# Editing a minibinder against a Micromonospora methyltransferase

The target was a methyltransferase FkbM domain-containing protein from Micromonospora.

Target sequence: MVTELRPFTLDDRLTVWAPYEAEARWQYDEIFSHRCYDGVQIEPDGIVIDVGANIGLFTLFLKRKFPDARVRAFEPMPQLAQALRRNIEEQQLDAVSVNQRALGTRQERAVFEYYPLAPGNSTRYPADKELQIAVLSHEAPEEFIRSHYRAEPVAVQVDRLSDHLAPDEHVGLVKIDVEGAELDVLHGIDHHHWGLIDQFLLEVQDLDGRLAAVTALLEAHDFTVAVEPSPLIPPEIRTFLVAAVRQAP

Starting binder sequence: NIEELLEALFEYLIYYIKLRIVLRRDEENDGDTERGKEIRPHANKMVKEFEALFEDVLEAFIEEEE

In silico complex, binder last:
């Protein structure tokens, strides 16, 4: 099922193209109203990698704060990538590239699950949704909750992040919001590129020790890591915001 | 039309449920946590938007029944 993109006015000065208003408003509230990213600092023309860019609201936030930033956005879902491209064009954002790719451990073609009623929840790891379904089913019938998460398989190209970086390229920020593939993205970074990245921002659902694994990997590469529960997510779903900044010499 | 309103309602319902759980946990912790102070305005705004959408759907069902 392919839902046509529609324009939704999210505030007095912002209209975005999205498949559904609810996800766009949720992302807007998370990024712009809650302002969880207000503290981000990069060089004015720094390189930013936006992994799981969705319809582009984080990229827009970043370009408003840093107009000269050079953004490489990655979004594997065809309809979301289409929305992303259109929003970049409509908002007249320069120095933004759209890569219809997922990032992961190795270059491959893989099947992701696309959720037509919840596109932003699309994932390589559909079993990860079982905890969220269980938690939400305390409030509504499980069958109703599961119908919201009906999935369609989508073949996507997976690349390694380092395949998209020049050998000595400095990166100001890597933002990762990929619904369960966060470790896969990190494992796609070559050793020599780790030293060239200043900051990470991640959203991580802590399944099977994943939060500890992400934290340990970042600390092993000399990042100072801060972790907070995601503010608009029930704590039982175990979703966390992870901020990592390279320790200054 | 009513079908489009129902799809919109289903879209919002998952987020509404998440917000209800968040607000309930905040209430259980006396609502004074930094997290509670941070999320409460957003959660309340979204709940109000959902309630307005529900009223629109209810109005449409009443008109269809007549």
């Amino acid at each position: 099922m392919v839902t046509e993109l529609r324009p939704f006015t999210l505030d007095d000065r912002l209209t975005v193209w999205a498949p559904y208003e609810a996800e766009a408003r949720w992302q807007y509230d998370e990024i712009f109203s809650h302002r969880c990213y207000d503290g981000v600092q990069i060089e004015p023309d720094g390189i930013v990698i936006d992994v799981g860019a969705n319809i582009g609201l984080f990229t827009l936030f970043l370009k408003r704060k840093f107009p000269d930033a050079r953004v490489r956005a990655f979004e594997p879902m065809p309809q979301l990538a289409q929305a992303l491209r259109r929003n970049i064009e409509e908002q007249q954002l320069d120095a933004v590239s759209v890569n219809q790719r997922a990032l992961g451990t190795r270059q491959e073609r893989a099947v992701f699950e696309y959720y037509p009623l919840a596109p932003g929840n699309s994932t390589r790891y559909p079993a990860d949704k079982e905890l969220q379904i269980a938690v939400l089913s305390h409030e509504a019938p499980e069958e109703f909750i599961r119908s919201h998460y009906r999935a369609e398989p989508v073949a996507v190209q997976v690349d390694r992040l380092s395949d998209h970086l020049a050998p000595d390229e400095h990166v100001g920020l890597v933002k990762i919001d990929v619904e369960g593939a966060e470790l896969d993205v990190l494992h796609g970074i070559d050793h020599h590129h780790w030293g060239l990245i200043d900051q990470f921002l991640l959203e991580v659902q802590d399944l099977d020790g994943r939060l500890a694994a992400v934290t340990a990997l970042l600390e092993a590469h000399d990042f100072t890591v801060a972790v907070e529960p995601s503010p608009l997510i029930p704590p039982e779903i175990r979703t966390f915001l992870v901020a990592a900044v390279r320790q200054a010499p | 039309n009513i079908e489009e309103l129902l799809e919109a309602l289903f879209e919002y319902l998952i987020y509404y449920i998440k917000l209800r759980i968040v607000l309930r946990r905040d209430e259980e912790n006396d609502g004074d946590t930094e997290r509670g102070k941070e999320i409460r305005p957003h959660a309340n705004k979204m709940v109000k938007e959902f309630e307005a959408l529900f009223e629109d759907v209810l109005e449409a069902f009443i008109e269809e029944e007549e």

Every structure and every effect on binding described here was predicted by computation, not measured.

## Helix 1, helix 2 and the surface around target W26

Trial 1 made the edit A8D in helix 1, where the alanine had no lasting contact with the target. The modelled interaction stayed about as strong, and the starting design remained the current lead. D8 formed a salt bridge with target R6, and binder F10 picked up target L117 and S147. An exposed charge pair may gain little over keeping both charges in water.

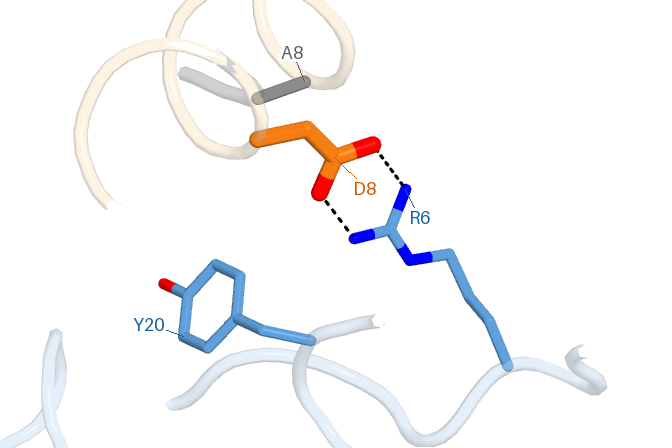
A8D near target R6 and Y20, with the old side chain in gray, the new one in orange and target residues in blue. In every panel, a dashed line is a polar contact in that particular model; the description keeps to bonds found in a majority of the models.

Trial 2 combined Y15R+L19F+E38P+I39L. Binder Y15 had rested against target A22, E23 and W26, and L19 against target W26; in helix 2, E38 and I39 had touched target H34 and P231, respectively. The variant was a far poorer predicted binder and was dropped. It could not be placed reliably on the target. Losing the tyrosine ring or putting proline in a helix could each have contributed.

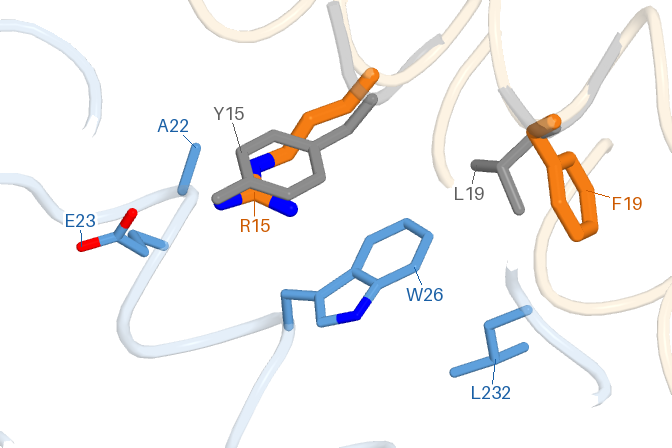
Y15R and L19F with target A22, E23, W26 and L232.

In trial 3, the edits were K18F+V22A+E38P+M46F. K18 had contacted target L136 and P234, V22 the target's L232–P234 loop segment, E38 target H34, and M46 target W26 and D29. This design underperformed the current lead in silico. F18 added target Q132 and I237, and F46 lay against target R25 and W26, but A22 kept only target P234 and P38 had no stable partner. Thinner packing on the loop or strain from proline may have outweighed the aromatic contacts.

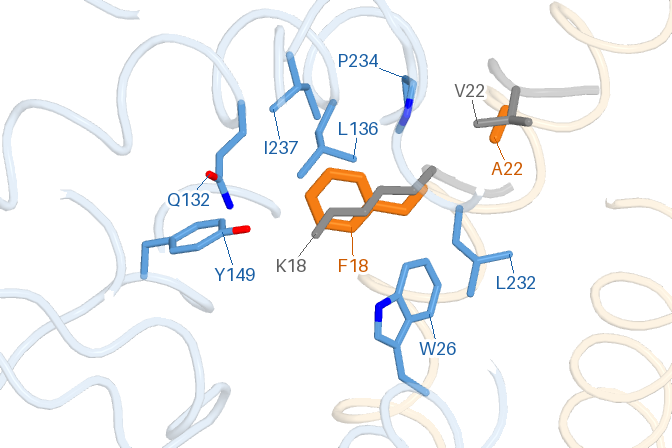
K18F and V22A among target Q132, L136, L232, P234 and I237.

Trial 4 introduced Y12T+I17D+H42R+E49V. Y12 had touched target A22, I17 target L136 and E139, and H42 target S33 and H34, while E49 only grazed target R25. The modelled interaction became much weaker, and no dependable binding arrangement emerged. One plausible cause was D17, which put a negative charge where a hydrophobic side chain had met a leucine and a glutamate, although it was not tested alone.

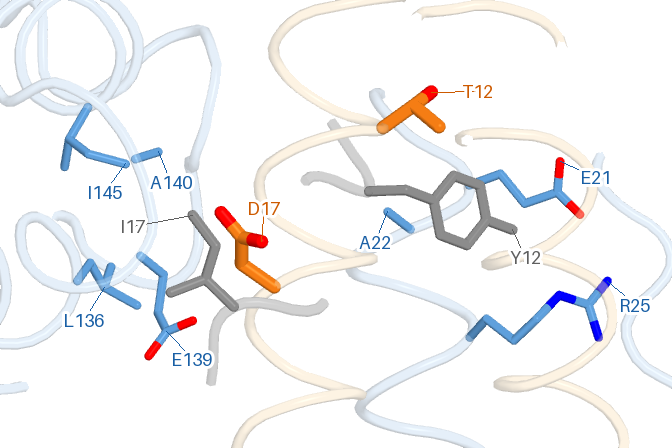
I17D and Y12T with target E21, A22, R25, L136 and E139.

## Helix 1 along target Y20, E139 and F144

Trial 5 tested F10M, replacing a ring that leaned on target F144. Predicted binding was essentially unchanged, so the edit was not kept. M10 reached target L117, F144, S147 and H148, and binder R35 gained a hydrogen bond to the backbone of target S230. The flexible methionine apparently substituted for the ring without profiting from its wider reach.

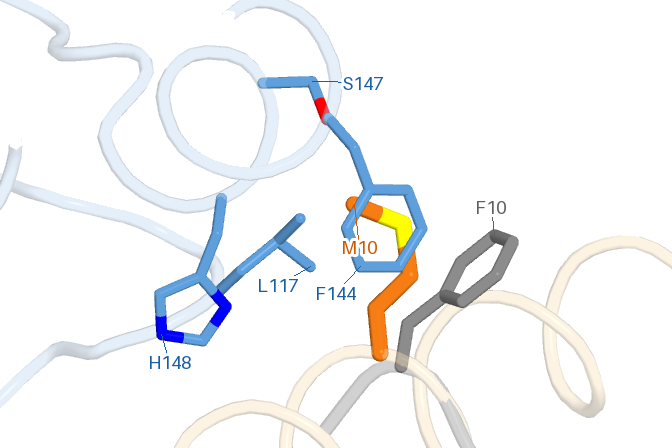
F10M beside target L117, F144, S147 and H148.

Trial 6 applied E11L+I21V+R24M+R25I. E11 had lain against target Y20 and A22, and I21 against target E139 and P234. Binder R24 and R25 had formed salt bridges with target E139 and E236, respectively, with the latter arginine also touching target P235. In silico, the variant underperformed by a wide margin. Its position on the target was too uncertain to assign contacts. Removing both salt bridges was a likely cost, but could not be separated from the other changes.

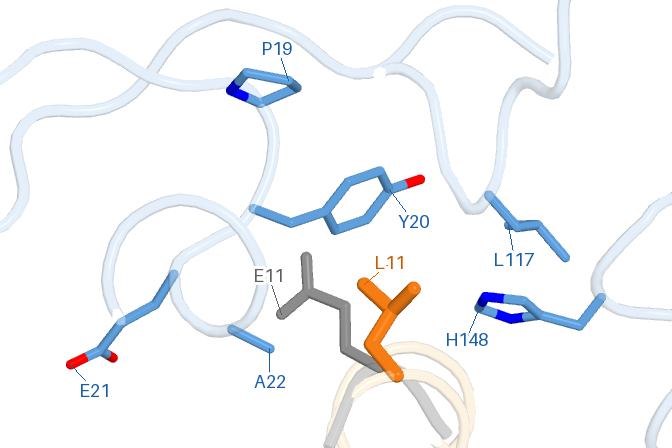
E11L with target P19, Y20, E21 and A22.

Trial 7 took L19F on its own, at a leucine that touched target W26. The result was a poorer predicted binder. F19 still met target W26, but binder R25 lost its packing against target E236, H42 lost target H34, and K45 came near the like-charged target R25. The larger ring may have nudged the binder out of its earlier fit.

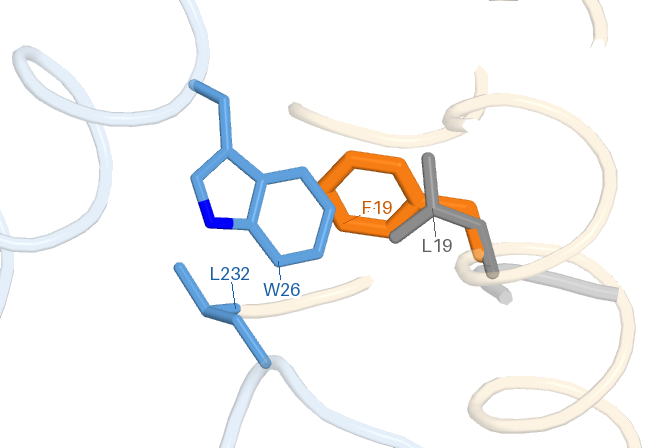
L19F next to target W26 and L232.

Trial 8 paired L13F+I14V, where L13 had contacted target F144 and I14 target H148. The pair performed about as well in silico as the current lead and was not adopted. F13 spread across target A140, F144 and H148, while V14 retained target H148. Either both hydrophobic swaps were tolerated or their effects cancelled.

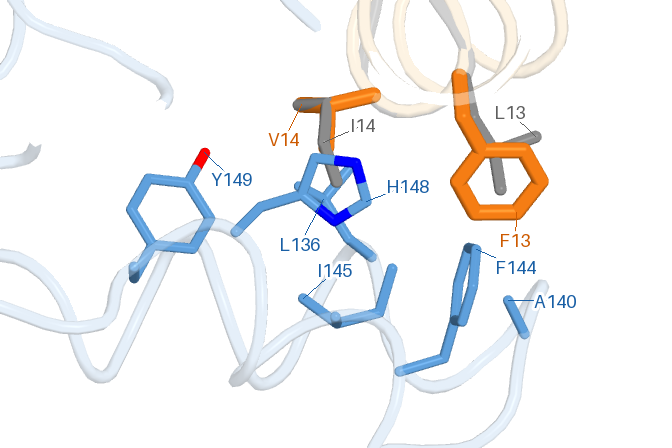
I14V and L13F near target A140, F144 and H148.

Trial 9 brought together E11S+I14F+I39T+K45R. E11 had touched target Y20 and A22, I14 target H148, and I39 target P231; K45 had a salt bridge with target D29. The modelled interaction grew stronger, and this design became the current lead with all four edits.

F14 settled against target F144, I145, H148 and Y149, a largely aromatic patch that should suit a phenyl ring. S11 kept target Y20, T39 only brushed target L232, and R45 preserved the salt bridge while lying against the like-charged target R25. New hydrogen bonds joined binder E7 to target Y20 and binder Y12 to target R25, although binder I17 and R25 lost some packing. Filling the aromatic patch was a reasonable explanation, but no variant isolated it.

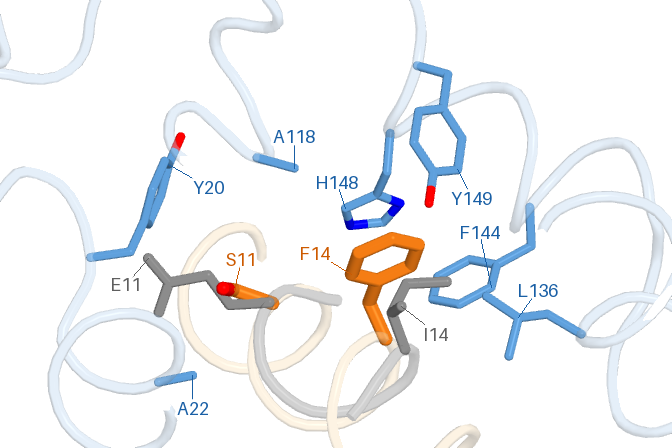
I14F and E11S with target Y20, A22, F144, H148 and Y149.

## The binder's N-terminal turns and helix 2

Trial 10 added E4Q+A8D at two positions that lacked a persistent target contact. The design was a far better predicted binder, and both edits passed into the current lead. Q4 hydrogen-bonded to target T3 and lay against target R6, while D8 formed a salt bridge with that same arginine. Together they appeared to fasten the start of helix 1 to the target's N-terminal segment. A8D alone had made little difference in the starting design, so the gain could have come from Q4, from the pairing, or from the setting created in trial 9.

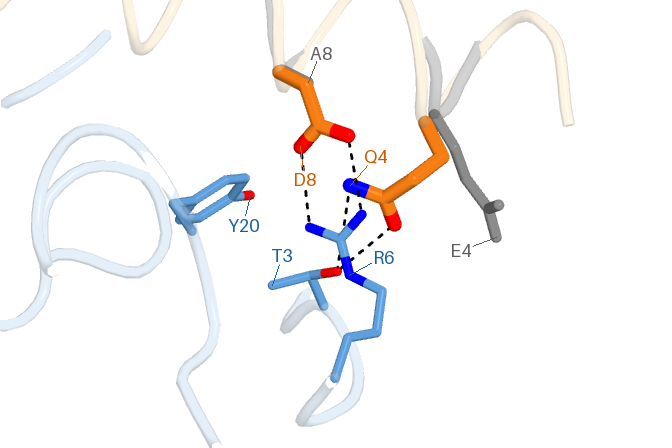
E4Q and A8D beside target T3, R6 and Y20.

Trial 11 made the single edit H42L. In the current lead, this histidine hydrogen-bonded to target D29 and H34 and also touched target L232. The variant outperformed that design in silico and replaced it as the current lead. L42 nestled against target R25, W26, D29 and L232; binder M46 gained target A22, and F14 lost target I145. Nonpolar packing beside the tryptophan and leucine was probably worth more than the histidine's hydrogen bonds, which had to compete with water.

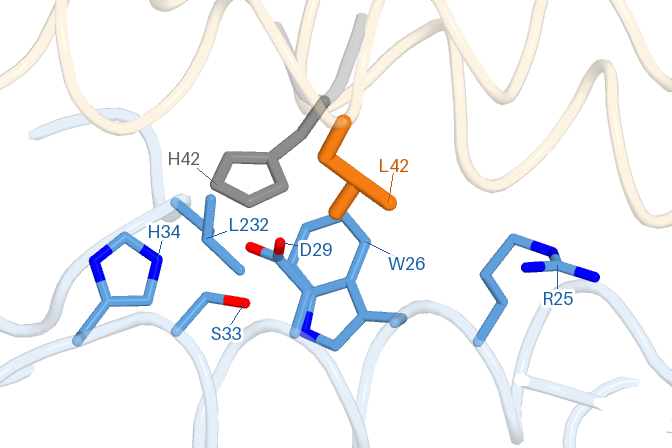
H42L among target R25, W26, D29, H34 and L232.

## The binder's tyrosines at target E21–W26

Trial 12 tested Y15L. The tyrosine had covered target A22, E23 and W26 and formed hydrogen bonds with target E23 and N121. The modelled interaction weakened. L15 kept the same packing partners but could make neither hydrogen bond, and binder Y12 and L42 lost their links to target R25. This suggested that the position benefited from the hydroxyl, and perhaps the ring's shape, beyond simple hydrophobic bulk.

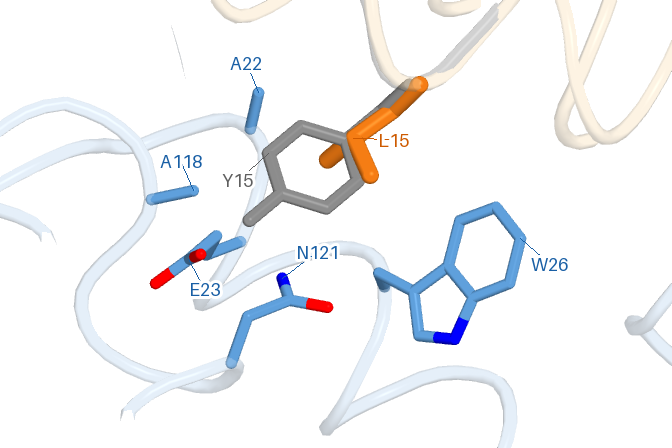
Y15L with target A22, E23, W26 and N121.

Trial 13 used Y15L+K18I, changing the same tyrosine along with a lysine that lay against target W26 and L136. Compared with the current lead, it was a poorer predicted binder. I18 held both contacts and added target P234, while L15 again lacked the bonds to target E23 and N121. The extra packing seemingly could not make up for the missing tyrosine.

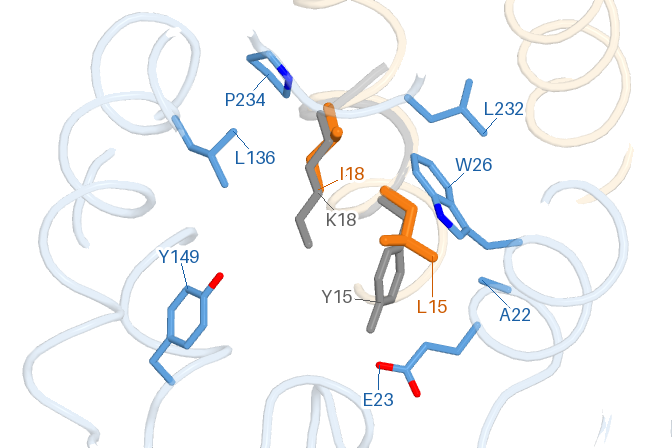
Y15L and K18I near target E23, W26, L136 and P234.

In trial 14, Y15L+I21L altered that tyrosine and an isoleucine touching target V135, L136, E139 and P234. The pair underperformed in silico, and the current lead kept Y15. L21 reached only target E139 and P234, and L15 packed without hydrogen bonds as before. Since Y15L was unfavorable by itself, any separate cost of I21L remained unclear.

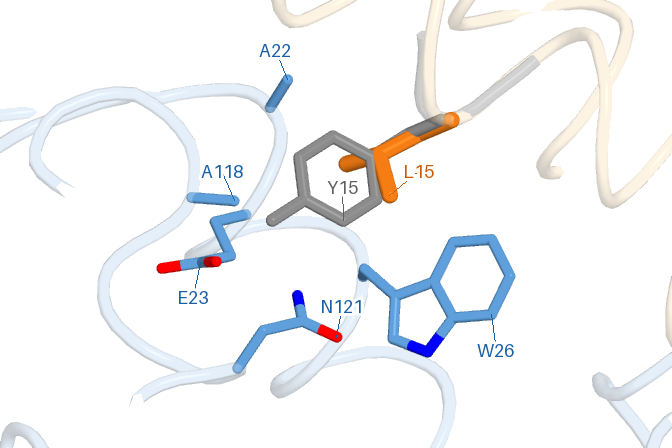
Y15L in trial 14, beside target A22, E23, W26 and N121.

Trial 15 combined L5K+Y12W. L5 had no regular target partner, whereas Y12 hydrogen-bonded to target E21 and R25 and rested on target E21 and A22. The modelled interaction got far weaker, and both edits were discarded. W12 touched all three target residues but made neither hydrogen bond, K5 found no partner, and binder M46 lost target A22. The missing bonds were a likely cause, though a new charge at position 5 might also have disturbed the binder's own fold.

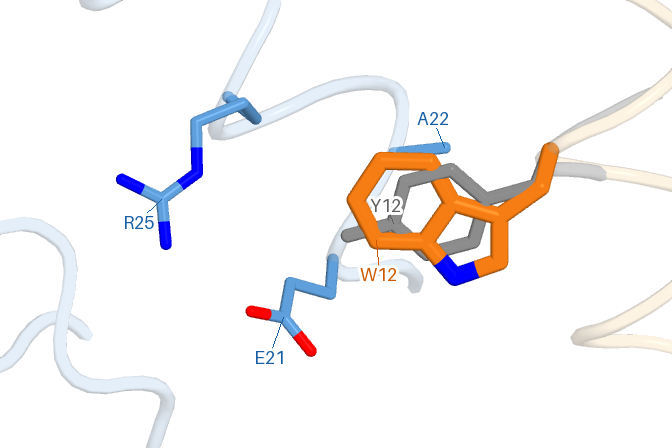
Y12W against target E21, A22 and R25.

## The interface rim and the binder's outer surface

Trial 16 made the edit E7A, at a glutamate that hydrogen-bonded to target T3 and Y20. This gave a poorer predicted binder, so E7 stayed. A7 only skimmed target M1 and Y20. Alanine was presumably too short and nonpolar to replace a carboxylate linking two parts of the target.

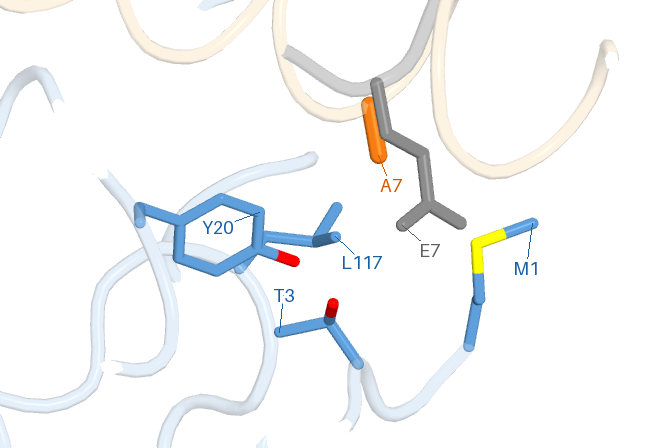
E7A with target M1, T3 and Y20.

Trial 17 tested E66Q at the binder's C terminus, which had no consistent contact with the target. The modelled interaction was about the same, and the current lead was retained. Q66 also made no lasting contact, so the charge there probably mattered little.

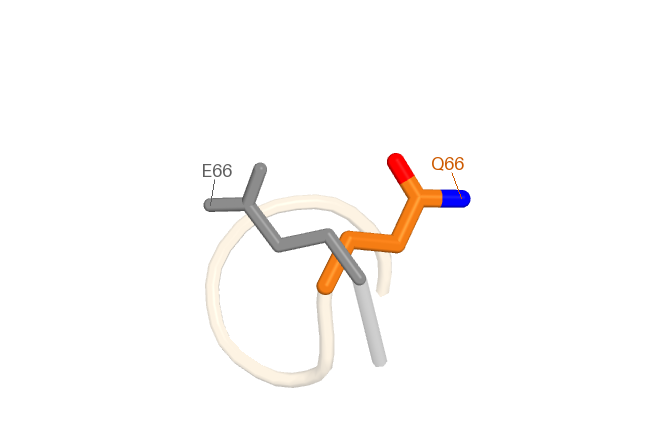
E66Q, with no target residue close enough to be drawn.

## The whole interface

The best design was the one from trial 11, carrying E4Q+A8D+E11S+I14F+I39T+H42L+K45R. It was a far better predicted binder than the starting design, and its interface was modelled with confidence.

Final binder sequence: NIEQLLEDLFSYLFYYIKLRIVLRRDEENDGDTERGKETRPLANRMVKEFEALFEDVLEAFIEEEE

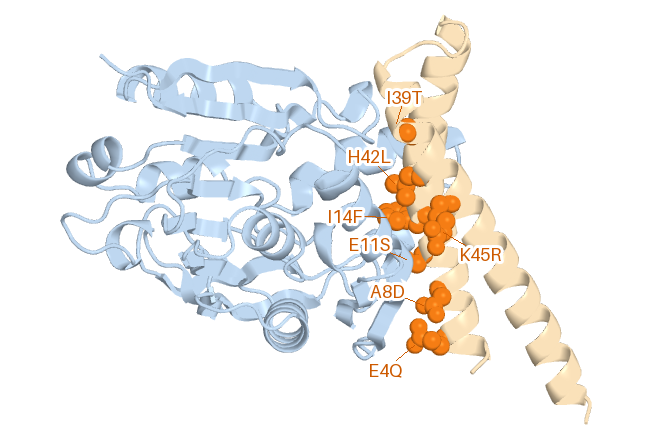
The final complex, with the target in pale blue, the binder in pale orange and side chains that differ from the start as orange spheres.

The predictions favored a long helix 1 whose chemistry changed along the target's surface. Its first turns were polar, with Q4 and D8 together at target R6, and E7 bonding to target T3 and Y20. Tyrosines at 12 and 15 combined packing with hydrogen bonds, the first to target E21 and R25, the second to target E23 and N121. Hydrophobic residues at 10, 13, 14 and 17 surrounded target F144, with some latitude at 10 and 13 and phenylalanine at 14 in the best design.

Further along, binder L19 and L42 met target W26 and L232, and I21 and V22 covered target P234. Binder R20 and R24 paired with target E139, and binder R25 with target E236.

The predictions disfavored phenylalanine at 19, leucine at 15 and alanine at 7, each tested alone. Less certainly, because the edits came in groups, they also argued against replacing binder Y12, putting an acid at 17, shrinking V22, removing the arginines at 24 and 25, or placing proline in helix 2.